# Side-chain swaps in a minibinder against RimI

The target was the ribosomal protein S18 acetylase RimI from Flavobacteriaceae.

Target sequence: MVVFRAATPSDSEGIASLHVTSWQQNYRGAFSDMFLDAEALIERRLVWQARLNDNEPEQFISVAENEGAIVGFVYAYLNHSPEYGTLLDNPHVSSDMKGAGIGKNLMALVAKEADERYPHSGLYLWVLEQNEMAQNFYAHLNGKKIETVSGNDIGDRTILKSRYFWSDMKALLTKVK

Starting minibinder: SELDELLKEISLEIIDYYLERKDQGAAMRTFIAVLSKIKDEDVARRYTITFIREFDRSGFPRI

Predicted complex (target, then binder):
Amino acid sequence: MVVFRAATPSDSEGIASLHVTSWQQNYRGAFSDMFLDAEALIERRLVWQARLNDNEPEQFISVAENEGAIVGFVYAYLNHSPEYGTLLDNPHVSSDMKGAGIGKNLMALVAKEADERYPHSGLYLWVLEQNEMAQNFYAHLNGKKIETVSGNDIGDRTILKSRYFWSDMKALLTKVK
Amino acid sequence: SELDELLKEISLEIIDYYLERKDQGAAMRTFIAVLSKIKDEDVARRYTITFIREFDRSGFPRI
């Protein structure tokens, strides 16, 4: 049975491992092979250890757990943008647990928290243009693609990222229930 | 140590430059490289906390 709960510091390794596996499986070409295969795990361990041991009140982190293993997670920075509201990092779900609605549930947890604490703010995220699965998921939730920007990010590559935006949190909550 | 504190301060300035230009990869690579050279554990911890807060605040999520 999948359990959804707040992340704790003891989750840092499980989250970091899932995050890197997801990147290695889905973001070849956007990240260099050197980064993905030699550096990403060290980098994600540092990030998640810091996040999970930080008492930042605007940080919201939840996990999906199945039989003691982390099978999904989500990170948000609540009310980050005056214009666009809460910043959501893309939820990541273990590949063998996809299709069970875990990503939708994780997004619902963020949307609920954002609506309760900042009822007049929206929610937004950035997604790589090459990530068609994620874009389809967000479009199904009526996210609006507002803009696409280029970045000189990892691997000295110009990559395209699109902002998806939900201005009406009540409407989003209806879609993710 | 005083050397470790100086290393931290200089690298955070370089990191701020990269984050302002949306180069999160360069910022993270700088952080990791400098962290490996800091021997004072308290300095390393404060450096890590500061970096991750600024990295997350940049608003460009790692995907």

All structures and binding effects described here were computed, and would have to be confirmed by experiment.

## The binder's C-terminal loop and helices

The first step changed binder isoleucine 32 to leucine in the second helix and isoleucine 63 to leucine at the chain's end. The starting design could not be placed reliably on RimI, so none of its residues had assignable contacts. The variant scored about level with it and was equally hard to place, and the start remained the parent sequence, the one on which further swaps were made.

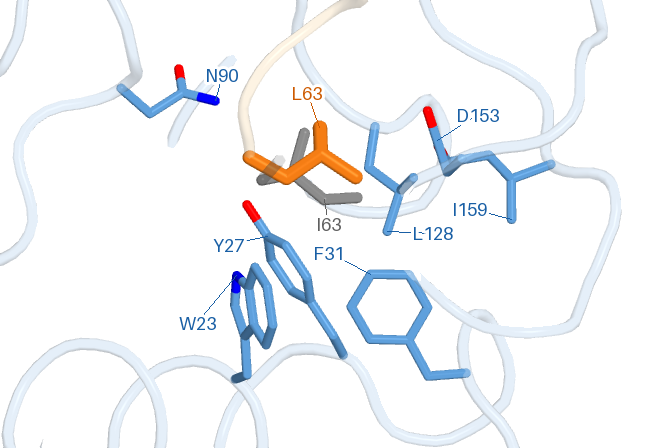
Binder isoleucine 63 to leucine, with the old side chain gray, the new one orange, and target residues including Trp23, Tyr27 and Phe31 blue. Dashes in these pictures mark polar contacts in a single prediction; a bond that most other predictions lack is treated as absent in the text.

Step two swapped glutamine 24 to isoleucine in the second helix and glycine 59 to proline in the C-terminal loop, neither with a known partner. The result scored below the parent sequence, and no dependable pose emerged to explain why.

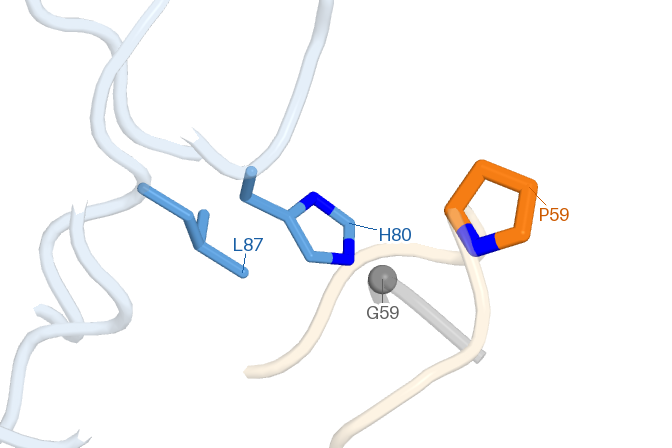
Binder glycine 59 to proline, with target His80 and Leu87.

In step three, isoleucine 52 to phenylalanine in the third helix accompanied arginine 62 to aspartate in the loop. This pair scored below the parent sequence. With the pose still uncertain, neither the added bulk nor the reversed charge could be tied to a contact.

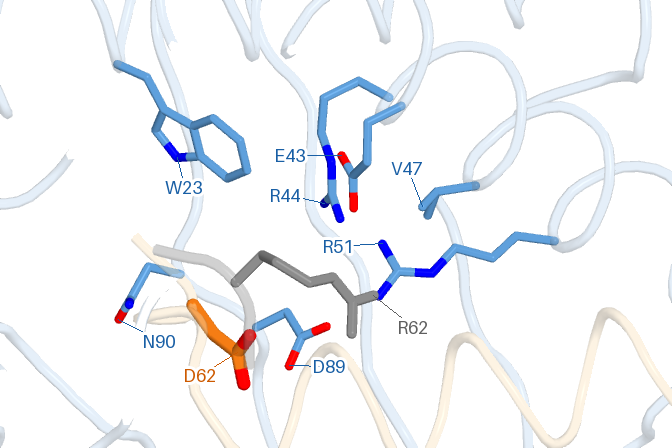
Binder arginine 62 to aspartate, with target Glu43, Arg51 and Asp89.

Step four combined phenylalanine 31 to isoleucine in the second helix, aspartate 56 to threonine in the third, and glycine 59 to aspartate and isoleucine 63 to tryptophan in the loop. Together they scored below the parent sequence and left the placement unresolved.

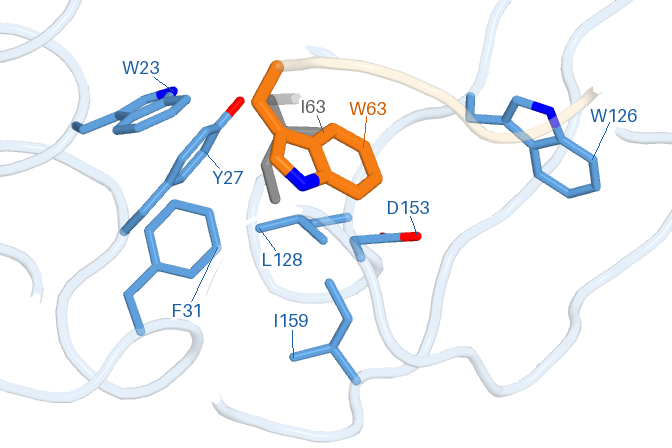
Binder isoleucine 63 to tryptophan, with target Tyr27, Phe31 and Trp126.

Two loop swaps made up step five: aspartate 23 to asparagine, just before the second helix, and arginine 62 to tryptophan. The variant, with two fewer charged side chains, scored below the parent sequence and had no trustworthy pose.

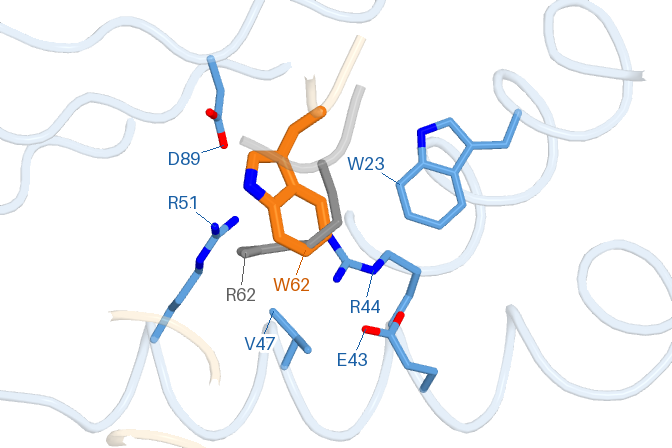
Binder arginine 62 to tryptophan, with target Trp23, Val47 and Arg51.

Step six changed phenylalanine 31 to methionine, aspartate 56 to phenylalanine, glycine 59 to tyrosine and isoleucine 63 to valine. Like the earlier set at these positions, it scored below the parent sequence without yielding interpretable contacts.

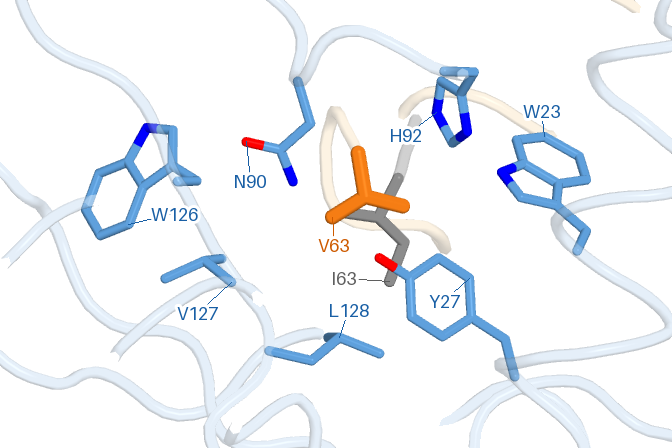
Binder isoleucine 63 to valine, with target Tyr27, Trp126 and Leu128.

Step seven swapped aspartate 56 to tyrosine and arginine 57 to valine at the end of the third helix, along with phenylalanine 60 to glutamate and arginine 62 to phenylalanine in the loop. The parent sequence again scored above the variant, whose position on RimI remained unclear.

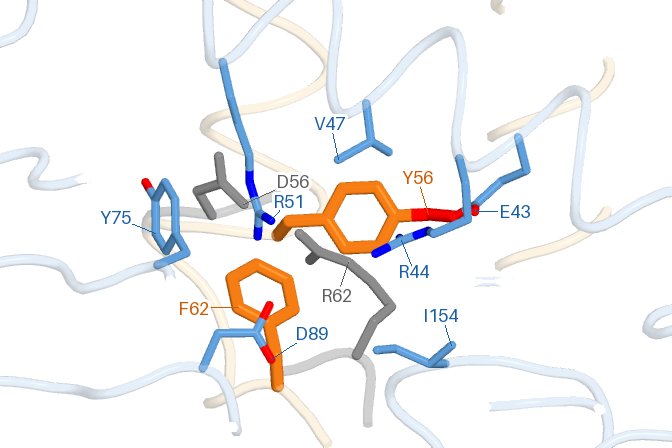
Binder arginine 62 to phenylalanine and aspartate 56 to tyrosine, with target Val47, Arg51 and Tyr75.

Step eight paired threonine 48 to histidine, in the third helix, with isoleucine 63 to valine, neither old residue having a known partner. This design scored far above the parent sequence and replaced it.

A credible pose now appeared. Binder His48 hydrogen-bonded to the backbone of target Leu46 and rested against Leu46 and Ala50 in a target helix. Binder Val63 lay among target Trp23, Tyr27, Phe31 and Leu128, its backbone hydrogen-bonding to target His19 and Trp23. Histidine offers both a flat ring and polar nitrogens, while valine is compact enough for a crowded hydrophobic pocket, so the two may have anchored separate sites. Neither could be credited alone, and the same valine had not rescued step six.

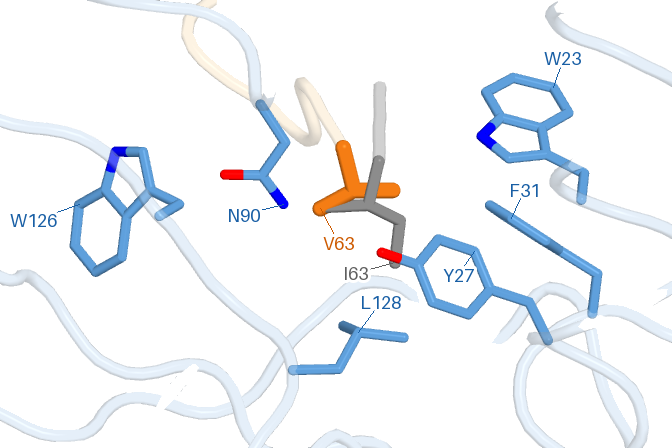
Binder isoleucine 63 to valine, with target Trp23, Tyr27, Phe31 and Leu128.

Step nine changed phenylalanine 55 to alanine and aspartate 56 to glutamate in the third helix. The phenylalanine had leaned on target Val47, and the aspartate had formed a salt bridge with target Arg51. The variant scored far below the parent sequence. Binder Glu56 kept the bridge and Ile49 gained contact with target Ala50, but binder Ala55 had no consistent partner. Lost hydrophobic packing was a likely cause, although the longer acid may also have fitted less well.

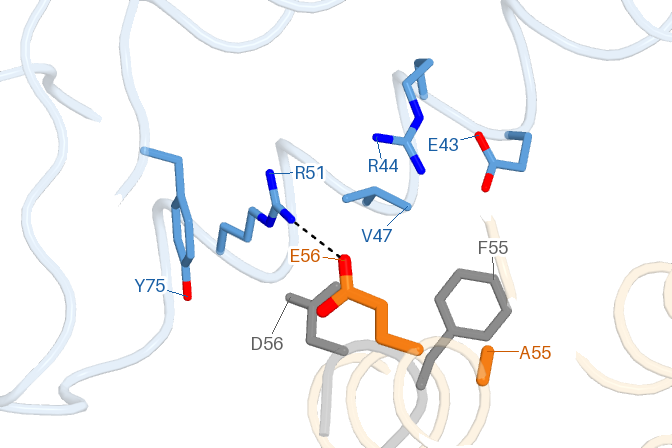
Binder aspartate 56 to glutamate and phenylalanine 55 to alanine, with target Val47 and Arg51.

## The target's Leu46 helix and aromatic pocket

Step ten swapped phenylalanine 31 to arginine, leucine 35 to lysine, isoleucine 49 to leucine and valine 63 to threonine. In the binder's second helix, Phe31 had touched target Leu46, while Leu35 had no regular partner. Binder Ile49 had met target Asp54, and Val63 had occupied the aromatic pocket. Scoring far below the parent sequence, this variant also lost its defined pose. A charge beside target Leu46 and a hydroxyl in the pocket may both have been costly to bury, but the effects could not be separated.

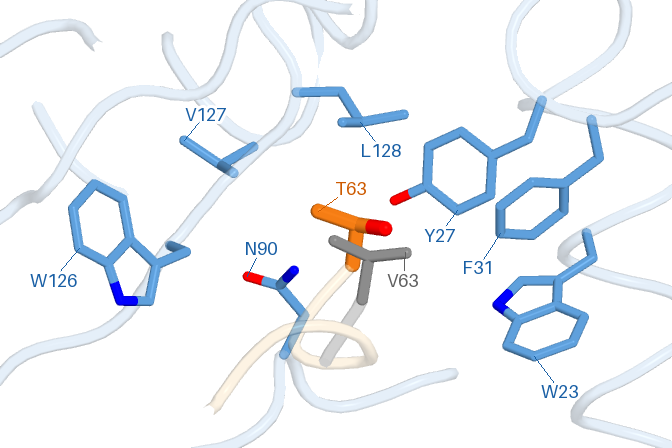
Binder valine 63 to threonine, with target Trp23, Tyr27, Phe31 and Leu128.

In step eleven, histidine 48 to valine came with phenylalanine 60 to leucine. The histidine had engaged target Leu46 and Ala50, and the phenylalanine had lain against target Gly151, Asn152 and Lys161. The pair scored below the parent sequence.

Binder Val48 still touched target Leu46 but lacked the hydrogen bond, and binder Leu60 only grazed target Trp126. The binder shifted, linking its Asp56 to target Tyr75 and its Arg57 to target Glu56 and Tyr77, while its Phe31 and Ile32 left target Leu46. The gains apparently did not offset the losses.

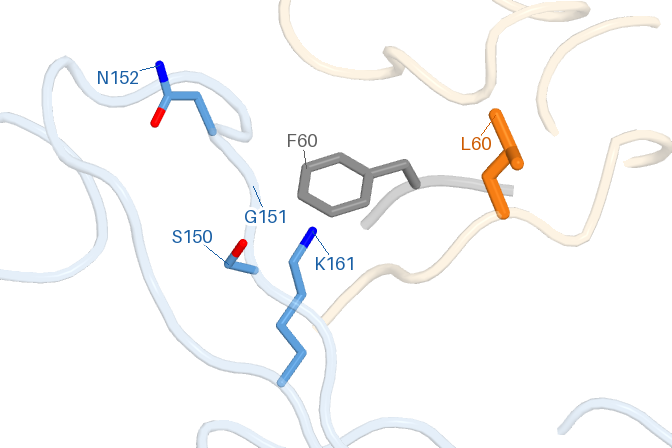
Binder phenylalanine 60 to leucine, with target Gly151, Asn152 and Lys161.

Step twelve changed histidine 48 to methionine at the target helix and valine 63 to leucine in the aromatic pocket. The result scored below the parent sequence. In an altered pose, binder Met48 retained only target Ala50, and binder Leu63 stayed in the pocket but no longer packed against target Trp23. Both replacements of the histidine had thus removed its hydrogen bond, suggesting that the bond mattered, though each came with a second swap.

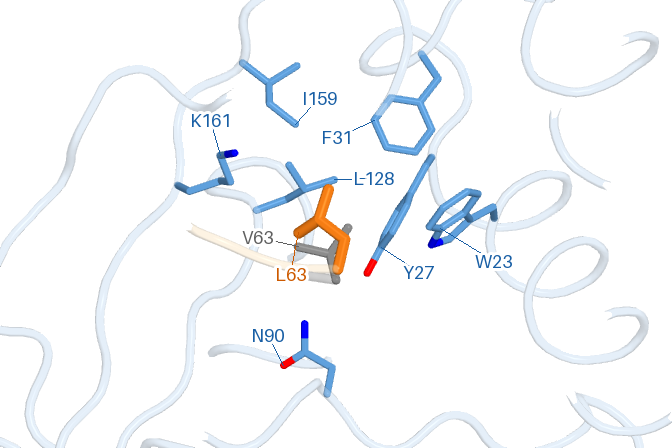
Binder valine 63 to leucine, with target Trp23, Tyr27, Phe31 and Leu128.

## Charged contacts and the target's Ile154 loop

Step thirteen combined methionine 28 to lysine, isoleucine 52 to threonine, aspartate 56 to asparagine and arginine 62 to lysine. The methionine, in the second helix, had touched target Glu43, and the isoleucine had covered target Leu46, Val47 and Ala50. The aspartate had paired with target Arg51. The binder's arginine had bridged to target Asp89 and contacted Tyr75 and Leu87, while lying near the like charge of Arg51.

The design scored far below the parent sequence and could no longer be placed with confidence. Threonine offers less nonpolar surface than isoleucine and asparagine cannot form a salt bridge, so either may have contributed, as may the lysines.

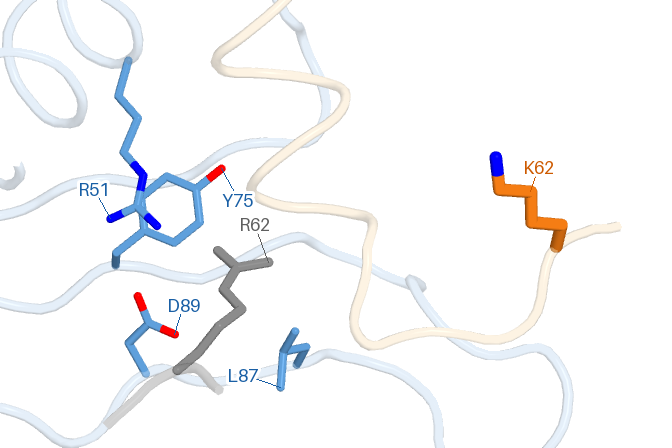
Binder arginine 62 to lysine, with the variant laid onto the parent sequence's pose beside target Arg51, Tyr75, Leu87 and Asp89.

Step fourteen swapped lysine 37 to leucine in the second helix and glutamate 54 to isoleucine in the third. Neither old residue had made lasting contact with RimI. The variant scored far above the parent sequence, and both swaps were carried forward.

The new side chains made no lasting contact either, so direct interactions did not explain the gain. The pose moved, however: binder Met28 reached target Ile154, and binder Arg29 and Arg57 formed salt bridges with target Asp156 and Glu56, respectively. Binder Ile49, Ile52 and Arg62 lost their respective packing against target Asp54, Leu46 and Leu87. The hydrophobic swaps may have acted indirectly, by altering how the binder's helices sat together.

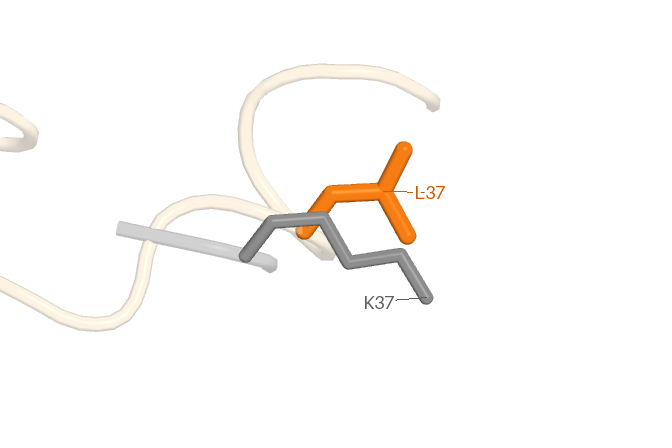
Binder lysine 37 to leucine, with no target residue near enough to be drawn.

Step fifteen changed glutamine 24 to arginine, isoleucine 49 to glutamate, arginine 57 to glutamine and valine 63 to glutamine. The first two had only brushed RimI, around target Asp153 and Asp54, respectively. Binder Arg57 had engaged target Glu56 and Tyr77, and binder Val63 had sat in the pocket, now also touching target Trp126 and Val127. These swaps scored far below the parent sequence and left no reliable pose. Removing a salt bridge and putting a polar group in the pocket were plausible causes, the latter echoing step ten.

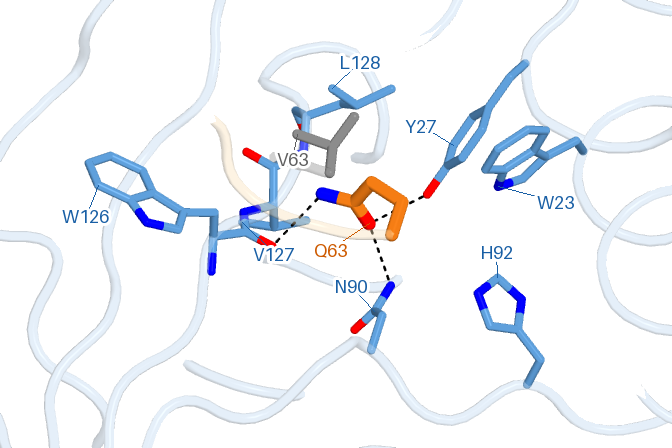
Binder valine 63 to glutamine, with target Tyr27, Trp126, Val127 and Leu128.

Step sixteen swapped lysine 22 to glycine, alanine 26 to glutamate, phenylalanine 55 to tryptophan and glycine 59 to proline. The lysine, in the loop before the second helix, had skimmed target Asn152, and the phenylalanine had just reached target Ile154. The other two had no persistent partners. This combination scored above the parent sequence and was kept.

Binder Trp55 settled against target Ile154, probably helped by its larger ring. Binder Gly22 and Pro59 lightly touched target Asn152 and His80, respectively, while binder Glu26 found no regular partner. Binder Asp56 gained packing and a hydrogen bond with target Tyr75, plus a backbone hydrogen bond to His80. Proline may have stiffened the adjoining loop usefully in this pose, but it had also appeared in the lower-scoring step two, and no swap was tested alone.

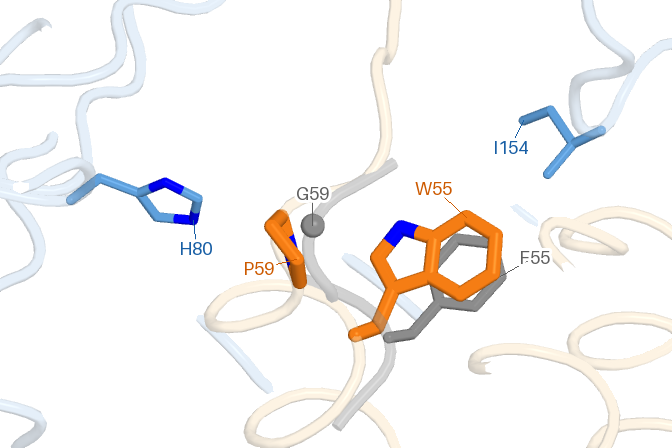
Binder phenylalanine 55 to tryptophan and glycine 59 to proline, with target His80 and Ile154.

## The whole interface

The best design came from step sixteen and scored far above the start. It carried binder Gly22, Glu26, Leu37, His48, Ile54, Trp55, Pro59 and Val63, and its interface was predicted with confidence.

Final sequence: SELDELLKEISLEIIDYYLERGDQGEAMRTFIAVLSLIKDEDVARRYHITFIRIWDRSPFPRV

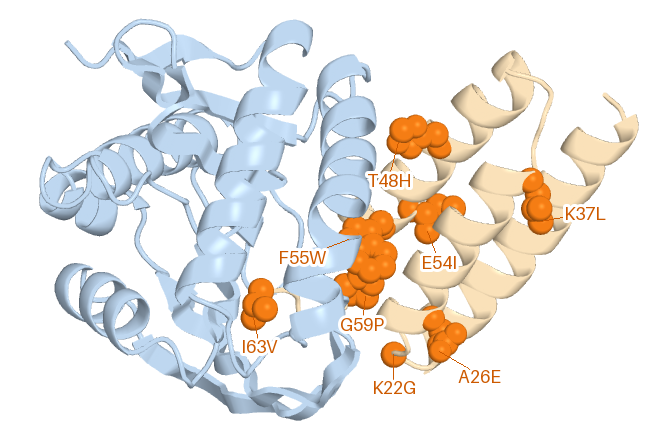
The final complex, with the target pale blue, the binder pale orange, and side chains that differ from the start as orange spheres.

The predictions favored a compact hydrophobic residue at binder position 63, where valine lay among target Tyr27, Phe31, Trp126, Val127 and Leu128. At binder position 48 they favored histidine, which could both pack and hydrogen-bond to the backbone of target Leu46. Nonpolar binder residues Met28, Phe31, Ile32, Leu35 and Ile52 covered the same target helix, and a large aromatic residue at position 55 met target Ile154. Hydrophobic residues at binder positions 37 and 54 were favored as a pair, despite making no steady contact.

Around this core, the preferred model matched charges, pairing binder Arg29, Arg53, Asp56 and Arg57 with target Asp156, Asp54, Arg51 and Glu56, respectively. In the binder's terminal loop, Pro61 rested on target Trp126, Val149 and Lys161, and Arg62 on target Leu87.

The predictions disfavored variants that made binder position 63 polar, replaced His48, cut position 55 down to alanine, put charged or polar groups on the nonpolar helical face, or neutralized Asp56 or Arg57. Because every step combined swaps, these preferences in predicted binding were inferred from groups of changes.